# Nanobody variants against 7,8-dihydroneopterin aldolase

The target is bacterial 7,8-dihydroneopterin aldolase.

Target sequence: MDKLIIKGLRFHGLHGVFEQEKITGNLFEVDLAFTLSLQKAGETDDLTETVDYAKARSFVEEIIKSSPMNLIETISLKIGEALFHEFEPDLLEVKVRKLNPPMDGETEYSEVTMQWPR

Starting nanobody, numbered sequentially: EVQLVESGGGVVQPGGSLRLSCAASGFISDIIAMYWYRQAAGIERELIARIFNLGNTEYVDSVKGRFTISRDNSENTMYLQMNSLRAEDTGLYYCAKFVFPPGGVETKRIWGQGTLVTVSS

In silico complex, binder last:
């Protein structure tokens, strides 16, 4: 089955367990992988026959810029629920990364990967 | 339980204008997007316009350039300005909001009851 992948969606959000994170925020990066047939979109050259990535980006941005959450698991779960309902793909994989988390030492990111249906 | 109430429907001649309003009966947190749908007789509801909470808008081709979705943050009210109305715009118009309920991660659509728009010569 065909796949459509959107990688590297980056948004600033006020999420994290530490008080300072909810004030100054963190940078989050999201990857999306949609499994669905792309045959008709390719035949018709019609955006309405595929996953419109501008629309997908808008959902991700809205969720990351919403009320503070503690865990990237919660962010990922909300993104996946919204996108799975909106686009009704056969499968959806969501990866959410918190870049340069506030801790001693050098950590590039922490990441969760979640899949739909669940 | 929060309810949505549409208003502003009525009878109008082709080429005319109407402004629909959608008000909530209470506070709704974590709104993702707000929508207008229309339903002609014997046909399923169709999405015609969407506005994301951060302001991005989308329209179906049949209404682009004629309809404008907007919101008034101070009154928590959504609007649909409909210009250059055509007979095929006749139908029942519904507003809806896509939300995450408080404390939940499952999405929910909240629907209004609808307001009738009739475009007739």
């Amino acid at each position: 089955m065909d796949k459509l992948i959107i990688k590297g969606l980056r948004f600033h959000g006020l999420h994290g367990v530490f008080e300072q994170e909810k004030i100054t925020g963190n940078l989050f990066e999201v990857d999306l992988a949609f499994t669905l047939s792309l045959q008709k979109a390719g035949e018709t050259d019609d955006l309405t026959e595929t996953v419109d990535y501008a629309k997908a980006r808008s959902f991700v941005e809205e969720i990351i810029k919403s009320s503070p959450m503690n865990l990237i698991e919660t962010i990922s779960l909300k993104i996946g629920e919204a996108l799975f309902h909106e686009f009704e793909p056969d499968l959806l994989e969501v990866k959410v990364r918190k870049l340069n988390p506030p801790m001693d030492g050098e950590t590039e990111y922490s990441e969760v990967t979640m899949q739909w249906p669940r | 339980e929060v309810q949505l109430v549409e208003s502003g429907g009525g009878v109008v001649q082709p080429g005319g204008s109407l402004r629909l309003s959608c008000a909530a009966s209470g506070f709704i947190s974590d709104i993702i997007a707000m929508y207008w749908y229309r339903q002609a007789a014997g046909i399923e509801r169709e999405l015609i316009a969407r506005i994301f909470n951060l302001g991005n808008t989308e329209y179906v081709d049949s209404v682009k350039g004629r309809f404008t979705i907007s919101r008034d943050n101070s009154e928590n009210t959504m609007y649909l300005q409909m210009n250059s109305l055509r007979a095929e715009d006749t139908g029942l118009y519904y507003c809806a909001k896509f939300v995450f309920p408080p404390g939940g991660v499952e999405t929910k659509r909240i629907w209004g009851q609808g307001t009738l728009v009739t475009v007739s010569s």

All structures and binding effects here come from computed models, not from measurements.

## F100P

Problem: Taking the starting nanobody as the reference, rate F100P as positive, negative, or null for predicted affinity.

Solution: Strongly negative, most likely. In the reference, F100 of CDR3 rests against the target's I63 and K78, whereas the mutant has no reliable binding pose. Proline removes the aromatic ring and restricts the backbone, and either effect could be responsible. F100 stays.

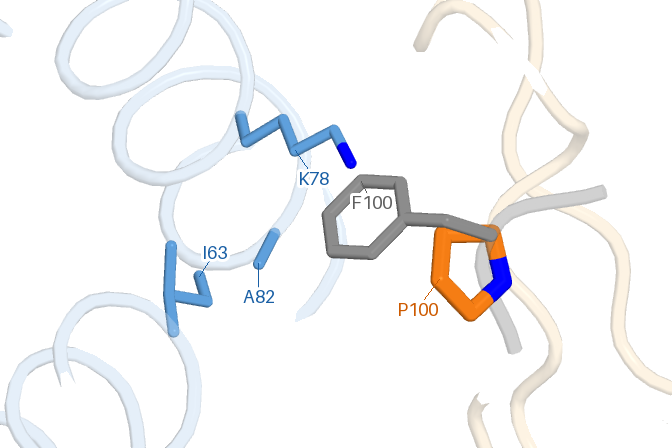
F100P overlaid on the reference pose near target I63, K78 and A82, with the old side chain gray, the new one orange and target residues blue. Dashes in these pictures mark polar contacts in a single prediction; only those that persist from model to model count as bonds in the text.

## I32N

Problem: Is I32N predicted to compromise recognition of the target?

Solution: Yes, severely. I32 in CDR1 lies against target F59, and with asparagine there the nanobody cannot be placed with confidence. A polar amide is probably a poor partner for that hydrophobic ring. The swap is dropped.

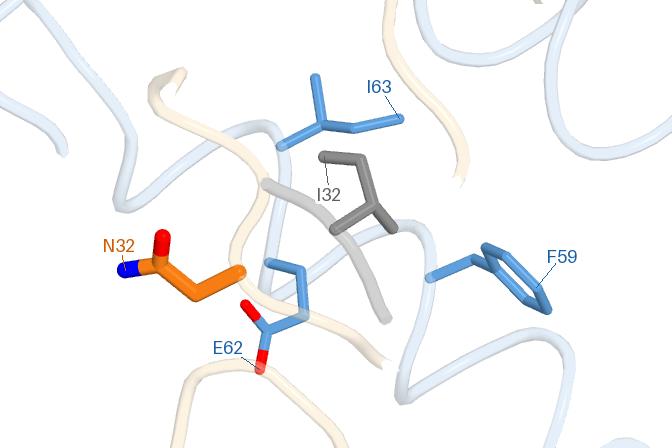
I32N overlaid on the reference pose, with target F59, E62 and I63.

## I31H

Problem: Is I31H expected to improve binding, or is it a liability?

Solution: It is a major predicted liability. I31 in CDR1 only grazes target E62, yet the mutant yields no dependable pose. So faint a contact does not explain the loss. The reference keeps I31.

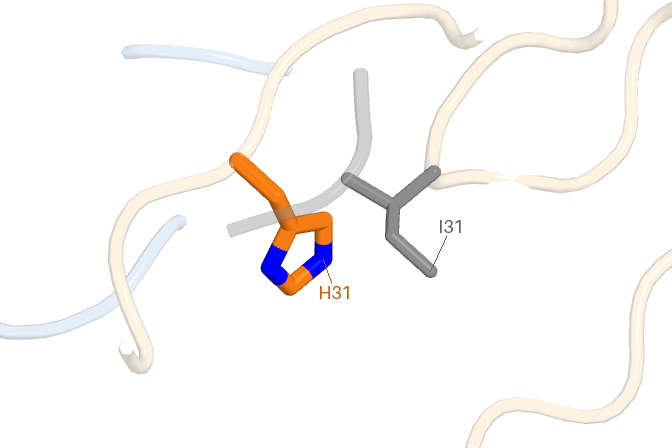
I31H, with no target residue near enough to be drawn.

## R50Y

Problem: Describe the change in predicted affinity resulting from R50Y.

Solution: Predicted affinity rises. R50 in CDR2 forms a salt bridge with target E86 but also presses against the positively charged target K55. Tyrosine gives up the bridge and keeps the packing without the repulsion, which may be a favorable trade in this background.

Elsewhere, binder Y35 and T107 gain hydrogen bonds to target E86 and H85, respectively, and binder F98 meets that same histidine. Binder D30 loses its hydrogen bond to target S67. R50Y joins the reference.

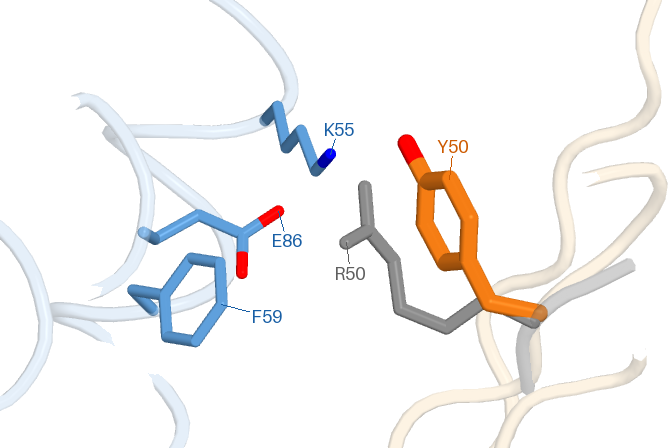
R50Y beside target K55, F59 and E86.

## T107L

Problem: True or false: compared with the reference, T107L changes predicted binding very little.

Solution: True. T107 in CDR3 contacts target E81 and A82 and hydrogen-bonds to target H85. Leucine packs against A82 and H85 but has no hydroxyl for that bond. Binder F98 also loses contact with target A82, and binder R109 loses a salt bridge to target E86. The new packing may roughly offset these losses. The reference is unchanged.

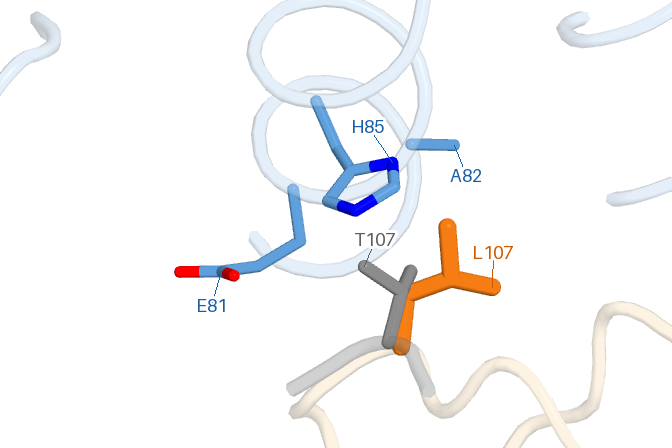
T107L beside target E81, A82 and H85.

## F52R, L54Y, F98N and F100Q

Problem: Rate the combination of F52R, L54Y, F98N and F100Q as positive, negative, or null for predicted affinity.

Solution: Strongly negative, most likely. In CDR2, F52 covers target S58, F59 and E62, while L54 covers target E61, E62 and K65. In CDR3, F98 meets target F59, A82 and H85, and F100 meets target I63 and K78. No credible pose emerges for the mutant. Replacing three aromatic rings with polar groups probably strips away much of the hydrophobic contact, though no single swap can be blamed. None is kept.

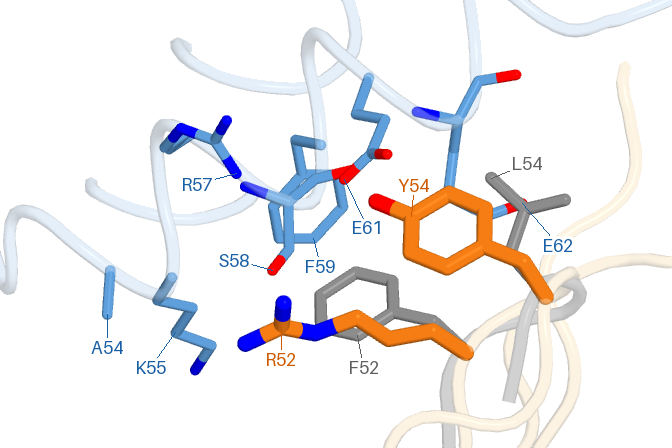
L54Y and F52R overlaid on the reference pose, with target residues including S58, F59, E61 and E62.

## G104S

Problem: Is G104S expected to compromise recognition of the target?

Solution: No, predicted recognition improves. Glycine and serine at this CDR3 position both just brush target K78, and binder T107 loses its packing against target E81, so the contacts do not account for the gain. Serine might steady the loop by being less flexible. G104S is carried forward with R50Y.

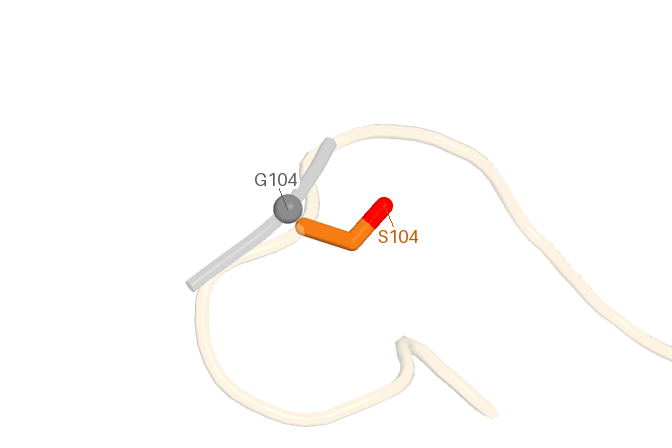
G104S, with no target residue close enough to appear.

## E58D, F100M and E106S

Problem: Do E58D, F100M and E106S together improve predicted binding, or are they a liability?

Solution: They improve predicted binding. In CDR3, M100 remains hydrophobic and keeps the contact with target K78 while exchanging target I63 for A82. E106S removes a negative charge that skims target E81, possibly easing repulsion. In CDR2, E58 has no consistent partner, and D58 sits near the like-charged target D52, which looks unhelpful.

Binder Y50 gains a hydrogen bond to target D52, binder F52 reaches target K55, and binder V105 shifts from target K78 to E81. The swaps' contributions cannot be separated, and all three enter the reference.

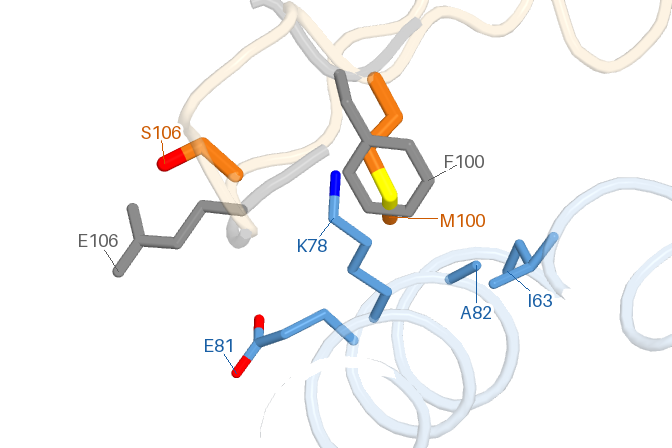
F100M and E106S with target I63, K78, E81 and A82.

## Y50R, F98L, M100F and T107L

Problem: Describe the change in predicted affinity resulting from Y50R, F98L, M100F and T107L.

Solution: Predicted affinity rises. Binder R50 recovers its salt bridge to target E86, although it again sits near target K55 and lacks the tyrosine's bond to target D52. In CDR3, F100 spans target I63, K78 and E81, and L107 lies against target E81 and H85. The smaller L98 gives up most of its packing and only skims target F59.

Binder D30 now hydrogen-bonds to the side chain and backbone of target S67, and binder D58 escapes the charge of target D52. Binder Y35 loses its bond to target E86, and binder F52 leaves target K55. All four swaps are kept. Earlier, tyrosine outranks arginine at position 50 and T107L alone is neutral, so their value may depend on their neighbors.

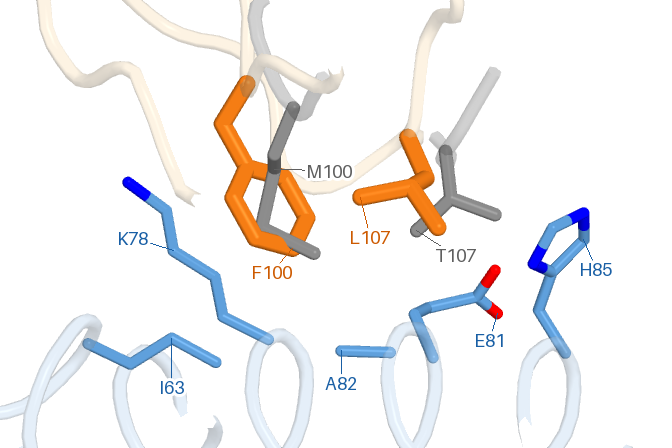
T107L and M100F with target I63, K78, E81, A82 and H85.

## I32L, N53L, L54S and R109Q

Problem: True or false: compared with the reference, I32L, N53L, L54S and R109Q together change predicted binding very little.

Solution: False; predicted binding deteriorates sharply. Binder L32 keeps target F59 and E62 and adds I63, while L53 in CDR2 preserves a backbone hydrogen bond to target E62. R109Q in CDR3 loses only a glancing contact with target H85. The clearest loss is binder L54's packing against target E61, E62 and K65, a plausible cause that this mutant does not isolate. The reference stands.

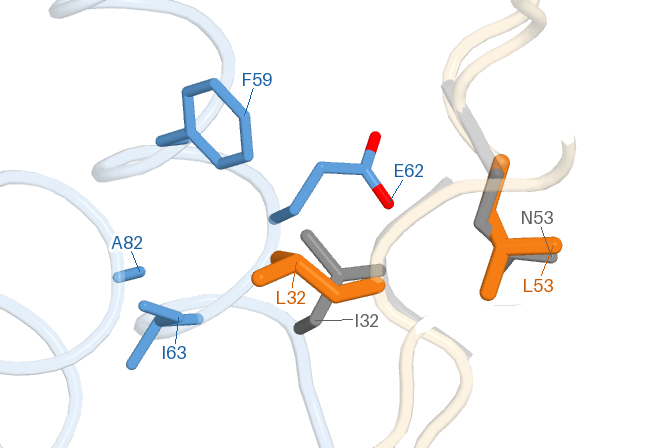
I32L and N53L with target F59, E62, I63 and A82.

## R50Y, L98F and S104D

Problem: Rate the set R50Y, L98F and S104D as positive, negative, or null for predicted affinity.

Solution: Negative, most likely. Binder Y50 packs against target K55 but forfeits the salt bridge to target E86. Binder F98 only grazes E86, without regaining its former packing, and binder D104 has no more hold on target K78 than serine does.

Binder Y35 and F52 recover their contacts with target E86 and K55, respectively. However, binder D58 again approaches target D52, binder F100 loses target E81, and binder L107 loses target H85. These costs may outweigh the gains, and the set is dropped.

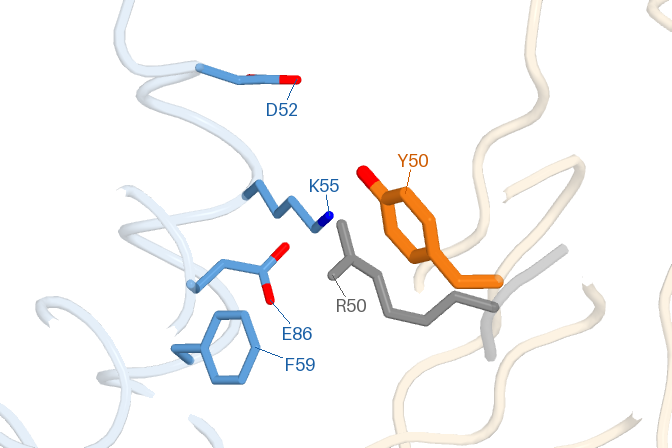
R50Y with target D52, K55, F59 and E86.

## L54S

Problem: Is L54S alone predicted to compromise recognition of the target?

Solution: Yes, badly. Binder S54 keeps the backbone hydrogen bond to target E62 and even adds one from its side chain, but leucine's packing against target E61, E62 and K65 disappears. These charged residues have nonpolar stems, and covering them appears to be worth more than the extra bond. This swap could by itself explain the drop in the earlier mutant containing it. L54 stays.

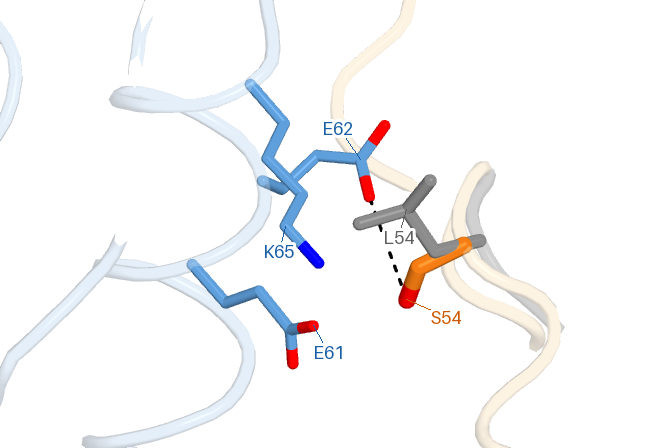
L54S beside target E61, E62 and K65.

## F100R, V105T and R109N

Problem: Are F100R, V105T and R109N expected to improve binding, or are they a liability?

Solution: They are a serious predicted liability. In the reference CDR3, F100 covers target I63, K78 and E81, V105 covers target L77 and K78, and R109 brushes target H85. The mutant cannot be positioned reliably. A positive charge near K78 and a hydroxyl near L77 may both suit this patch poorly. None of the swaps is kept.

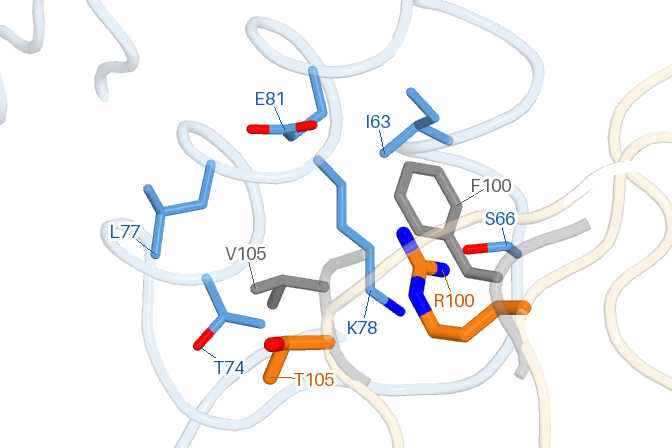
F100R and V105T overlaid on the reference pose, with target residues including I63, L77, K78 and E81.

## D30E, F52E, N53D and S104N

Problem: Describe the change in predicted affinity resulting from D30E, F52E, N53D and S104N.

Solution: Predicted affinity falls steeply. In the reference, binder D30 bonds to target S67, binder F52 and N53 both engage target E62, and binder S104 lightly touches target K78. The mutant's pose is too uncertain to interpret. Losing the ring while placing two acidic groups near E62 is a plausible cause, although the other swaps may contribute. The reference is retained.

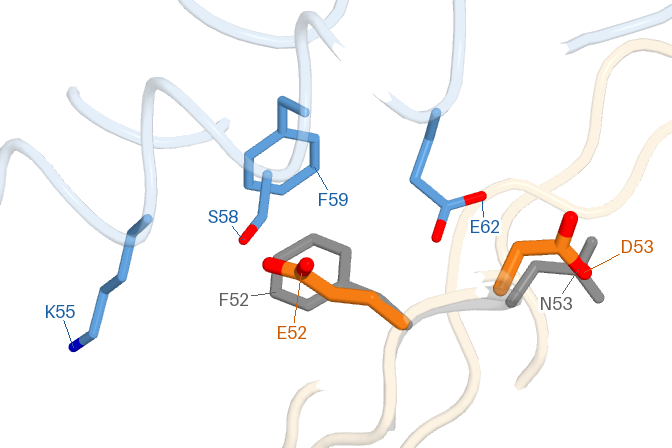
F52E and N53D overlaid on the reference pose, with target K55, S58, F59 and E62.

## R109K

Problem: True or false: compared with the reference, R109K changes predicted binding very little.

Solution: True. Arginine and lysine at this CDR3 position both make only marginal contact with target H85. The charge is conserved, so there is probably little to gain or lose. R109 remains.

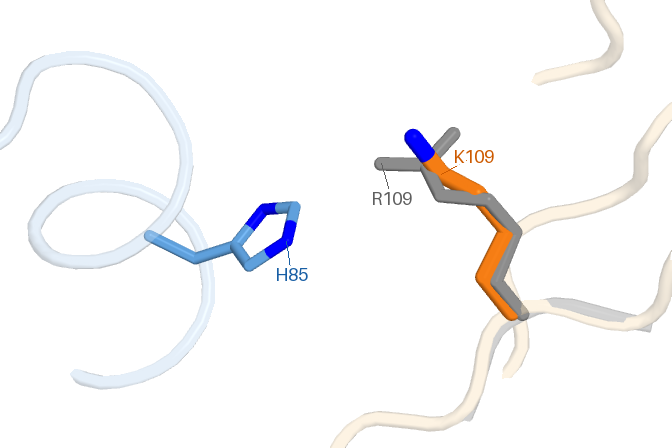
R109K beside target H85.

## R50H, F52Y, F100Q and S104K

Problem: Rate R50H, F52Y, F100Q and S104K together as positive, negative, or null for predicted affinity.

Solution: Strongly negative, most likely. The mutant has no trustworthy pose, so any explanation rests on the old contacts. Binder H50 is unlikely to sustain the salt bridge to target E86, and binder Y52 adds a hydroxyl to the ring lying on target F59. Binder Q100 offers less nonpolar surface to target I63, and binder K104 may repel target K78. These effects cannot be separated, and the set is dropped.

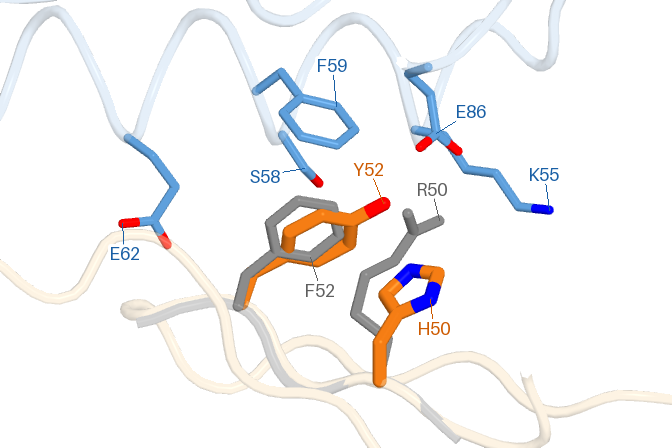
F52Y and R50H overlaid on the reference pose, with target K55, S58, F59, E62 and E86.

## What the target wants

The best design of the series carries E58D, F98L, G104S, E106S and T107L. Its predicted binding is far better than the start's, and its interface is modelled with confidence.

Final sequence: EVQLVESGGGVVQPGGSLRLSCAASGFISDIIAMYWYRQAAGIERELIARIFNLGNTDYVDSVKGRFTISRDNSENTMYLQMNSLRAEDTGLYYCAKLVFPPGSVSLKRIWGQGTLVTVSS

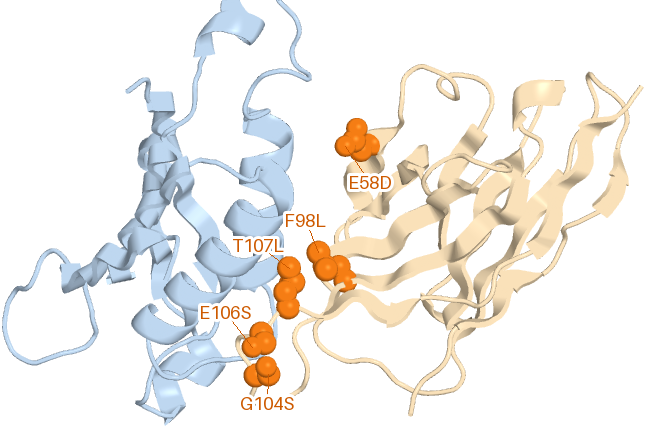
The whole final complex, with the target pale blue, the binder pale orange and side chains that differ from the start as orange spheres.

The predictions favor hydrophobic side chains laid along the target's helices, including over the stems of charged residues. Binder I32 and F52 cover target F59 and E62, and binder L54 covers target E61, E62 and K65. Binder F100, V105 and L107 extend this surface across target I63, L77, K78, E81 and H85. Position 100 suits a large nonpolar residue, either phenylalanine or, in one combination, methionine.

Polar contacts surround this core. Binder D30, N56 and the N53 backbone hydrogen-bond to target S67, S58 and E62, respectively, while binder R50 and D58 form salt bridges with target E86 and K55. The models prefer serine to glycine at binder position 104 and accept lysine at 109. Positions 50, 98 and 107 are best judged together.

In the binder, the predictions argue against proline at 100, histidine at 31, asparagine at 32 and serine at 54. They also disfavor combinations that replace the rings of F52 or F100 with charged or polar side chains.